# Mutations in a nanobody against a nitrogenase-associated protein

The target is a nitrogenase-associated protein from Alphaproteobacteria.

Target sequence: MTEVIFYGLSGCTANAKQKLQLQAAGHTLVERDLAVEPLTAETLRPFFEDRPVEDWFNRRAAAVKTGAVKPDELDEESALAALLADRDLIRRPLLQVGADRKAGFDPNTLHAWIGLTASGESCDDKHSRGTCDHGHHHFPKQG

Starting nanobody, numbered sequentially: DVQLVESGGGLVQPGGSLRLSCAASESIAGVFLLAWYRQGPGEQRELVAVILTNGGTEYADSVKGRFTISRDNAKNMVYLLMSNLRPEDTAVYYCNRLSKPPWGQGTQVTVSS

Predicted complex (target, then binder):
Amino acid sequence: MTEVIFYGLSGCTANAKQKLQLQAAGHTLVERDLAVEPLTAETLRPFFEDRPVEDWFNRRAAAVKTGAVKPDELDEESALAALLADRDLIRRPLLQVGADRKAGFDPNTLHAWIGLTASGESCDDKHSRGTCDHGHHHFPKQG
Amino acid sequence: DVQLVESGGGLVQPGGSLRLSCAASESIAGVFLLAWYRQGPGEQRELVAVILTNGGTEYADSVKGRFTISRDNAKNMVYLLMSNLRPEDTAVYYCNRLSKPPWGQGTQVTVSS
Repeated sequence: MTEVIFYGLSGCTANAKQKLQLQAAGHTLVERDLAVEPLTAETLRPFFEDRPVEDWFNRRAAAVKTGAVKPDELDEESALAALLADRDLIRRPLLQVGADRKAGFDPNTLHAWIGLTASGESCDDKHSRGTCDHGHHHFPKQG
Repeated sequence: DVQLVESGGGLVQPGGSLRLSCAASESIAGVFLLAWYRQGPGEQRELVAVILTNGGTEYADSVKGRFTISRDNAKNMVYLLMSNLRPEDTAVYYCNRLSKPPWGQGTQVTVSS
């Protein structure tokens, strides 16, 4: 049993499904609203670990999809400022367990880290339909 | 490249206000991120405020609630309204995009009694 601090956006159906998956795996959630959370560059940065700046962004955000923002052209300071200025740009959810912080919902990574399947199941035991969906955090975000 | 020219600085007493202006040589309507930076005496340049094309803003903690960034795409202008100024706000202020050269000459703000 693990307490997971889950930072998501209200009304995001992907986040709703992801919370259910974490609860089904036996975790307790503390939910935070990414839109209003008092994040700073210093508190946000650790969630991205050693990933390149372009991986910090929600690829489904309109500005990213249209090329209005080109994450690979941003330095770290500018990227954090942009993410804080428009919280929809942040790769979500943000997850915290104790001192560990991660961004995004990658089922394989989360399973290895804290476990993600329903009691006694793994991704290999998924409903035999190939539904271990790596795209849970890639739900479309239209205007 | 877009040239950005800062103006509006000056000497002001603590608690006072100033509005900085940043005039662009070309259209800024498609510029995703515009920002104000500042560099105090003997310090490194720091980000003060950003504004995105969609109007989203973010501020350094030290200026939140006191400074307001805005952009007027029709006039190719970026503004920084500074209120309740403190001695630690004394710096050369720069307008730029993406923290990249070239930097303008900046505009000096001095807060002193």

All structures and binding outcomes here are computed, not measured.

## Isoleucine in place of Leu33, arginine in place of Asn54

In the starting binder, the initial baseline, CDR1 Leu33 grazes target Ser78 and Ala82, and CDR2 Asn54 hydrogen-bonds to target Asp86. Predicted binding deteriorates sharply after these mutations. No reliable complex emerges, and their effects cannot be separated.

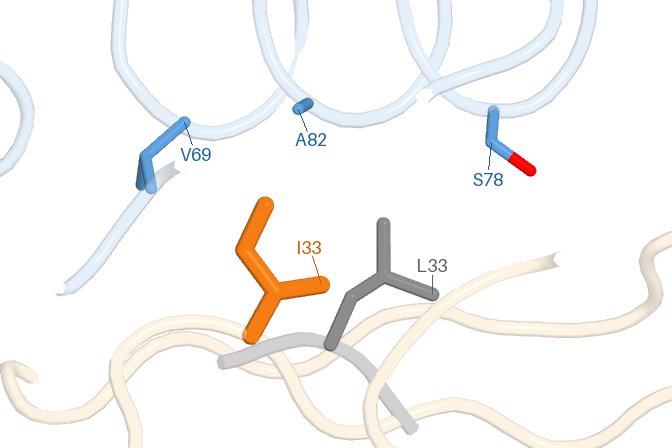
Isoleucine (orange) in place of Leu33 (gray), with target Val69, Ser78 and Ala82 (blue). Throughout, dashed lines are the polar contacts of just the one model drawn; the description keeps to bonds found in a majority of the models.

## Valine in place of Leu33

This candidate changes only Leu33, beside target Ser78 and Ala82. It should bind far less avidly than the baseline. Its placement is uncertain, but valine and isoleucine both branch next to the backbone, a shape this position may not tolerate.

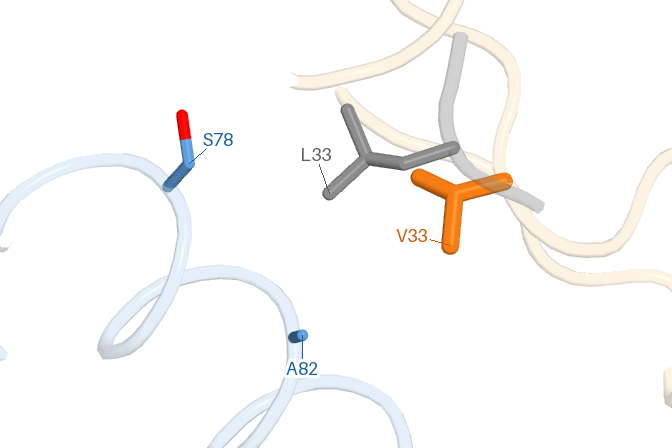
Valine in place of Leu33, with target Ser78 and Ala82.

## Aspartate in place of Gly56

Gly56 in CDR2 lightly contacts target Ala85. The aspartate variant's affinity is estimated to be far lower than the baseline's. Its binding mode is unresolved, though repulsion from nearby target Asp86 is plausible.

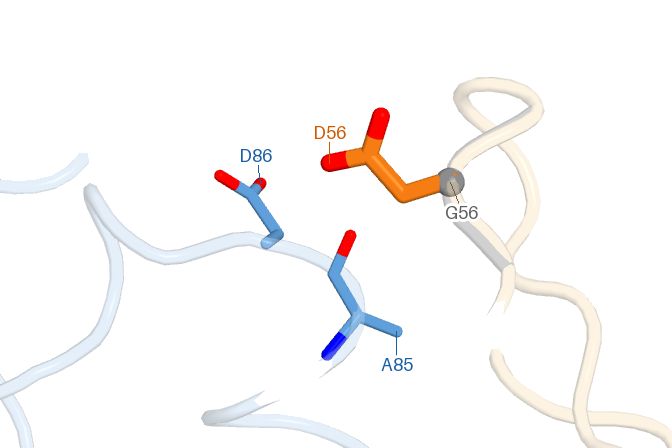
Aspartate in place of Gly56, overlaid on the baseline pose, with target Ala85 and Asp86.

## Tryptophan in place of Val50, glutamate in place of Thr57

Within CDR2, Val50 rests against target Ala81 and Thr57 brushes target Ala85. Under these mutations, predicted affinity moves steeply downward. No dependable structure shows why; either tryptophan's bulk or an added negative charge near an acidic surface could be responsible.

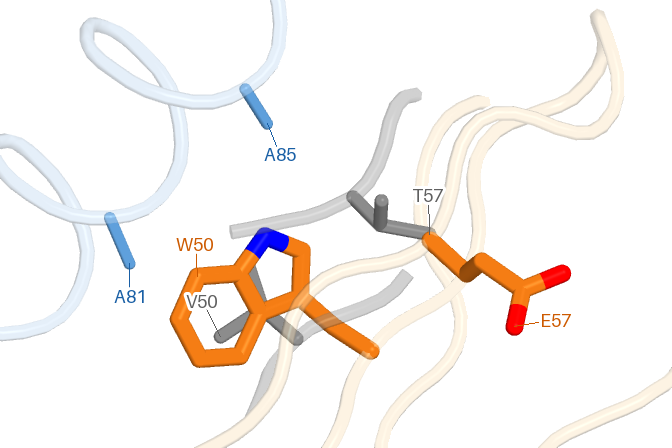
Tryptophan and glutamate in place of Val50 and Thr57, with target Ala81 and Ala85.

## Alanine in place of Gly56

This mutation adds a methyl group where Gly56 skims target Ala85. Benchmarked against the baseline, the candidate ranks about equally for predicted binding and is not retained. Alanine sits against target Ala85, a gain perhaps offset by binder Phe32 losing contact with target Ala68.

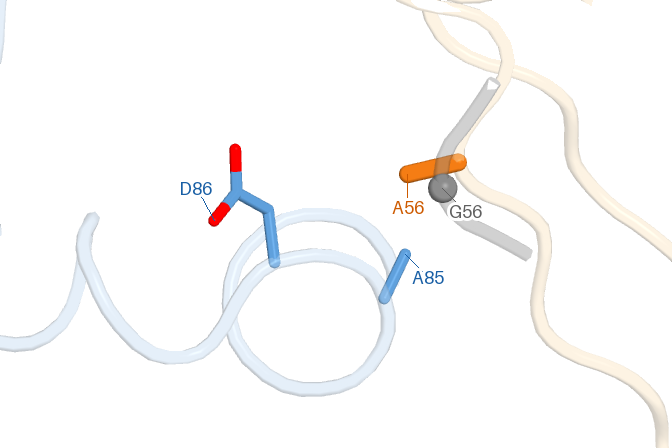
Alanine in place of Gly56, with target Ala85 and Asp86.

## Valine in place of Glu58

Glu58 in CDR2 lies against Leu84 and Ala85 on a target helix. Modelled binding deteriorates greatly with valine. The binder cannot be placed reliably; valine may be too short to reach the surface that glutamate covers.

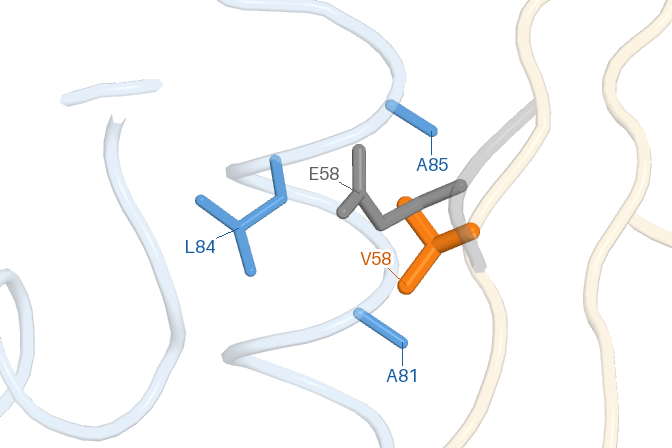
Valine in place of Glu58, with target Ala81, Leu84 and Ala85.

## Isoleucine in place of Leu52, proline in place of Ser99

CDR2 Leu52 contacts target Ala82 and Ala85, while CDR3 Ser99 grazes target Asp75, Glu77 and Ser78. The binder with both mutations should bind more avidly than the baseline, which it replaces.

Ile52 keeps leucine's contacts, Pro99 settles against target Asp75, and binder Glu58 now reaches target Ala81. Proline may stiffen CDR3, or isoleucine may fit better, but neither is tested alone.

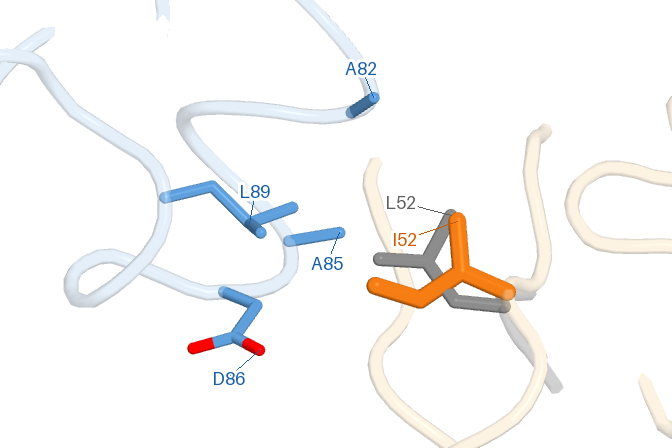
Isoleucine in place of Leu52, with target Ala82, Ala85, Asp86 and Leu89.

## Tyrosine in place of Phe32, methionine in place of Ile52

CDR1 Phe32 covers target Ala68, Val69, Ala82 and Leu89, and binder Ile52 meets target Ala82 and Ala85. This variant's affinity is estimated to be far below the baseline's. No trustworthy complex results; either the added hydroxyl or the longer, flexible methionine could disturb this nonpolar patch.

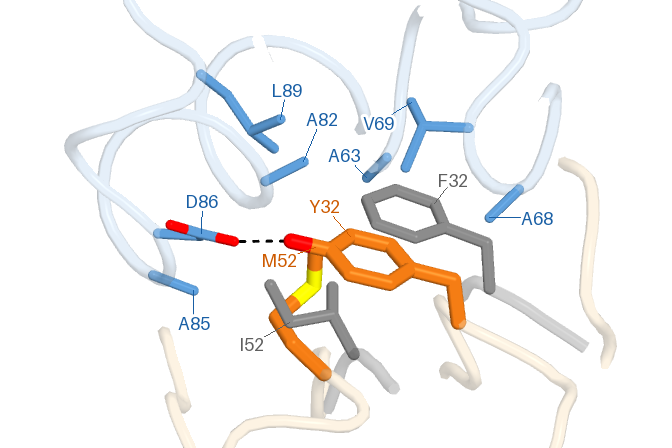
Tyrosine and methionine in place of Phe32 and Ile52, with target Val69, Ala82 and Ala85.

## Asparagine in place of Gly30

Gly30 in CDR1 makes no lasting contact with the target. With asparagine, computed affinity moves downward. The new residue makes none either, so contacts do not explain the loss; the loop may need glycine's backbone freedom.

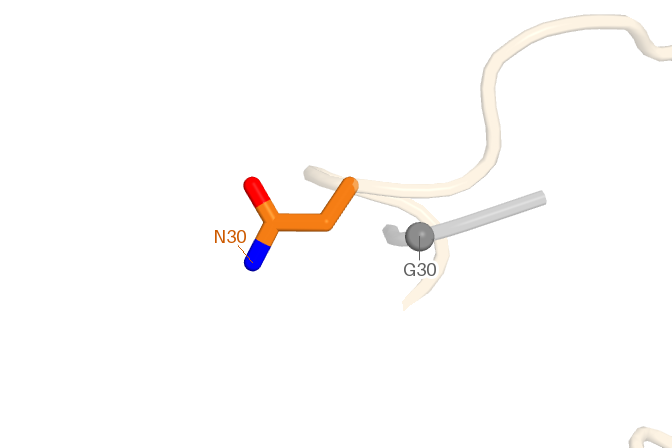
Asparagine in place of Gly30, with no target residue close enough to draw.

## Tyrosine in place of Glu58

In the current baseline, Glu58 spans target Ala81, Leu84 and Ala85. Benchmarked against it, the tyrosine variant ranks far higher for predicted binding and is carried forward.

Tyr58 rests on target Ala81 and Leu84, although binder Ile52 loses target Ala82. A broad ring probably suits this nonpolar helix face better than a carboxylate, which is costly to shield from water, and it offers reach that valine lacks.

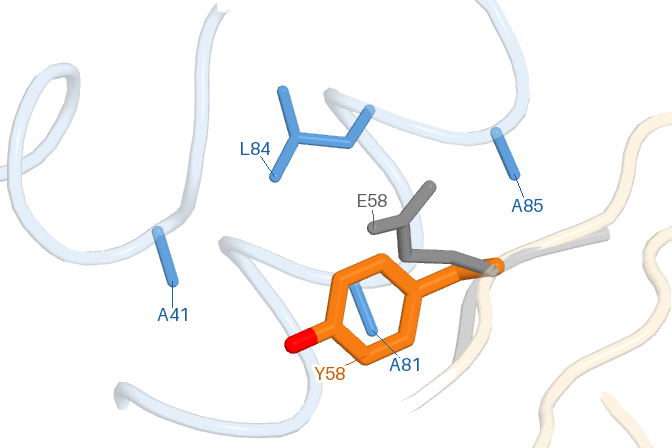
Tyrosine in place of Glu58, with target Ala41, Ala81, Leu84 and Ala85.

## Glycine in place of Leu98

Leu98 in CDR3 only brushes target Glu73 and Leu74. Predicted binding improves after its side chain is removed, and this candidate becomes the baseline.

Gly98 merely grazes target Glu73, and the gains appear elsewhere. Binder Ile52 regains target Ala82, binder Pro99 reaches target Leu74, and binder Lys100 hydrogen-bonds to the backbone of target Asp72. Glycine may let the loop settle closer.

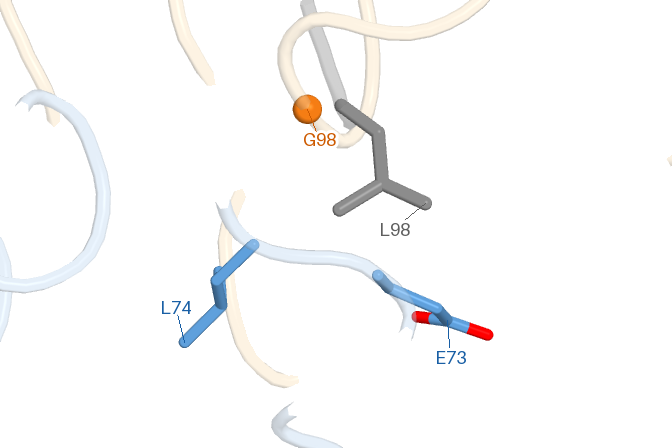
Glycine in place of Leu98, with target Glu73 and Leu74.

## Threonine in place of Ile52, methionine in place of Thr57

Binder Ile52 sits against target Ala82 and Ala85, while binder Thr57 skims target Leu84 and Ala85. This candidate should bind less avidly than the baseline. Thr52 only grazes target Ala85 and Asp86, Met57 remains peripheral, and binder Phe32 loses target Ala82. Looser central packing may outweigh new contacts from binder Leu33, Pro99 and Lys100.

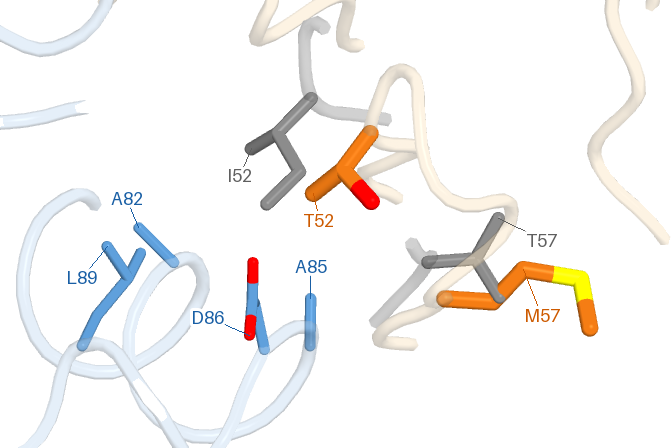
Threonine and methionine in place of Ile52 and Thr57, with target Ala82, Ala85 and Asp86.

## Leucine in place of Phe32

The binder's Phe32 ring bridges target loop residues Ala68 and Val69 and helical residues Ala82 and Leu89. The leucine variant's affinity is estimated to be much lower than the baseline's. Leu32 keeps only the loop contacts, suggesting that it is too small to span the patch.

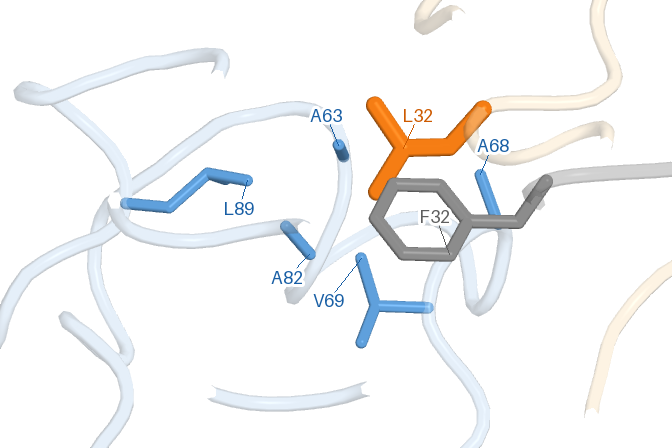
Leucine in place of Phe32, with target Ala68, Val69, Ala82 and Leu89.

## Phenylalanine in place of Tyr58

This mutation removes the hydroxyl from Tyr58, which lies on target Ala81 and Leu84. Predicted affinity hardly moves, and tyrosine stays. Phenylalanine makes the same contacts, implying that the ring supplies the benefit.

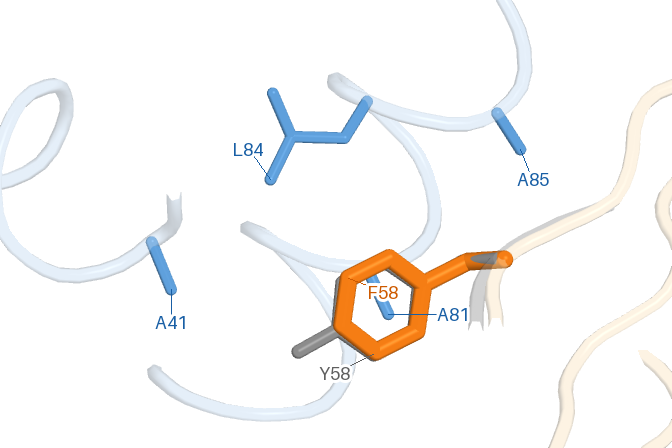
Phenylalanine in place of Tyr58, with target Ala81 and Leu84.

## Threonine in place of Ile52

Here Ile52, which contacts target Ala82 and Ala85, changes alone. Against the baseline, the variant ranks far lower for predicted binding. Thr52 just brushes target Ala85, and binder Phe32 again loses target Ala82. Threonine is probably too small and polar. The milder loss alongside Met57 suggests that methionine partly compensates.

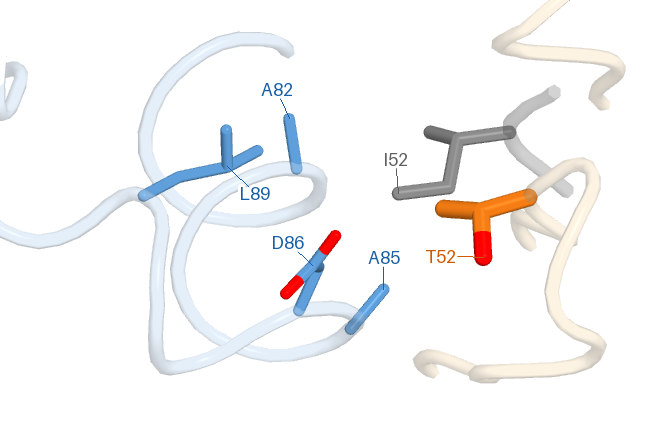
Threonine in place of Ile52, with target Ala82 and Ala85.

## Tryptophan in place of Phe32, phenylalanine in place of Thr57

Binder Phe32 touches target Ala68, Val69, Ala82 and Leu89, and binder Thr57 grazes target Leu84 and Ala85. Modelled binding deteriorates after both are enlarged. Trp32 trades target Leu89 for Leu74, Phe57 remains marginal, and binder Ile52 loses target Ala82. The larger ring at position 32 may shift the packing, though neither mutation is isolated.

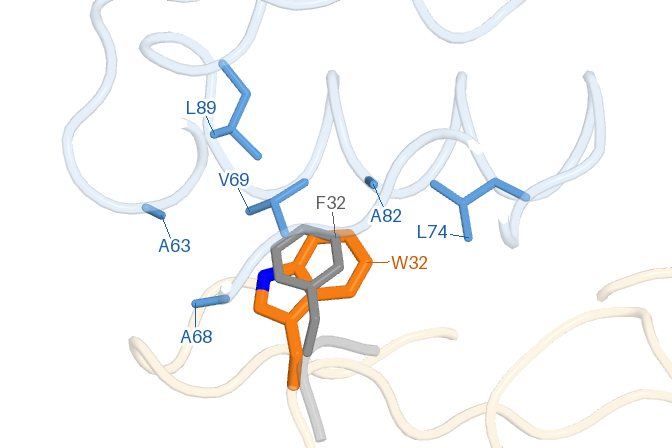
Tryptophan in place of Phe32, with target Val69, Leu74, Ala82 and Leu89.

## Tyrosine in place of Phe32

This candidate adds only a hydroxyl to Phe32, in the same nonpolar patch. It should bind far less avidly than the baseline.

Tyr32 reaches target Ala63 and hydrogen-bonds to target Asp86, but both it and binder Ile52 lose target Ala82. Binder Asn54 and Lys100 lose their hydrogen bonds, while framework Tyr37 and the Leu47 backbone form new ones. Satisfying the hydroxyl appears to cost more than it returns.

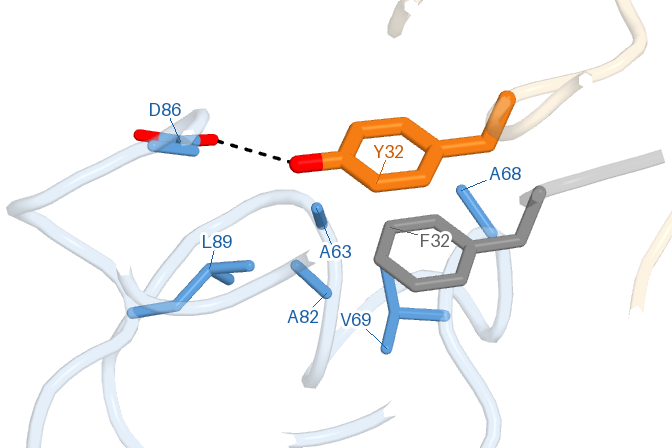
Tyrosine in place of Phe32, with target Ala63, Ala82 and Asp86.

## Leucine in place of Tyr58, histidine in place of Arg97

Binder Tyr58 covers target Ala81 and Leu84, and CDR3 Arg97 forms a salt bridge with target Glu73. This variant's affinity is estimated to be lower than the baseline's. Leu58 keeps tyrosine's partners, whereas the shorter, mostly neutral His97 makes no stable contact. The lost salt bridge is a likely cause, although leucine may contribute.

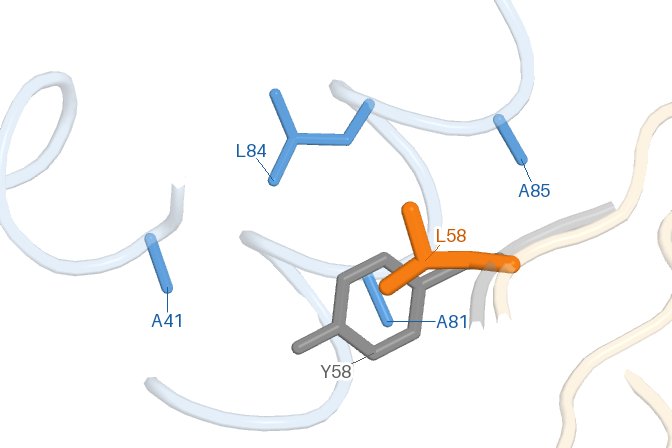
Leucine in place of Tyr58, with target Ala81 and Leu84.

## The final design and the target's preferences

The best design carries isoleucine in place of Leu52, tyrosine in place of Glu58, glycine in place of Leu98 and proline in place of Ser99. Its interface is confidently modelled, and it is predicted to bind far better than the starting nanobody.

Final sequence: DVQLVESGGGLVQPGGSLRLSCAASESIAGVFLLAWYRQGPGEQRELVAVIITNGGTYYADSVKGRFTISRDNAKNMVYLLMSNLRPEDTAVYYCNRGPKPPWGQGTQVTVSS

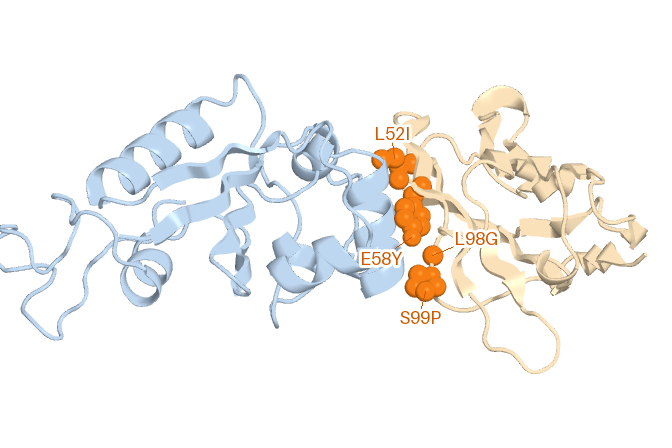
The final complex, with the target pale blue, the binder pale orange and the mutated side chains as orange spheres.

The predictions favor closely fitted nonpolar side chains over the target's alanine-rich helix and neighboring loop. On the binder, that means phenylalanine at 32, an isoleucine-sized hydrophobic residue at 52, and tyrosine or phenylalanine at 58, supported by Leu47 and Val50. In CDR3 they favor Gly98 beside Pro99. Polar contacts worth preserving link binder Asn54 to target Asp86, binder Arg97 to target Glu73, and binder Lys100 to the target Asp72 backbone, though none is tested alone.

The predictions disfavor leucine or tyrosine at binder position 32, valine at 33 or 58, threonine at 52, aspartate at 56 and asparagine at 30. New hydrogen bonds do not appear to repay a disturbed nonpolar core.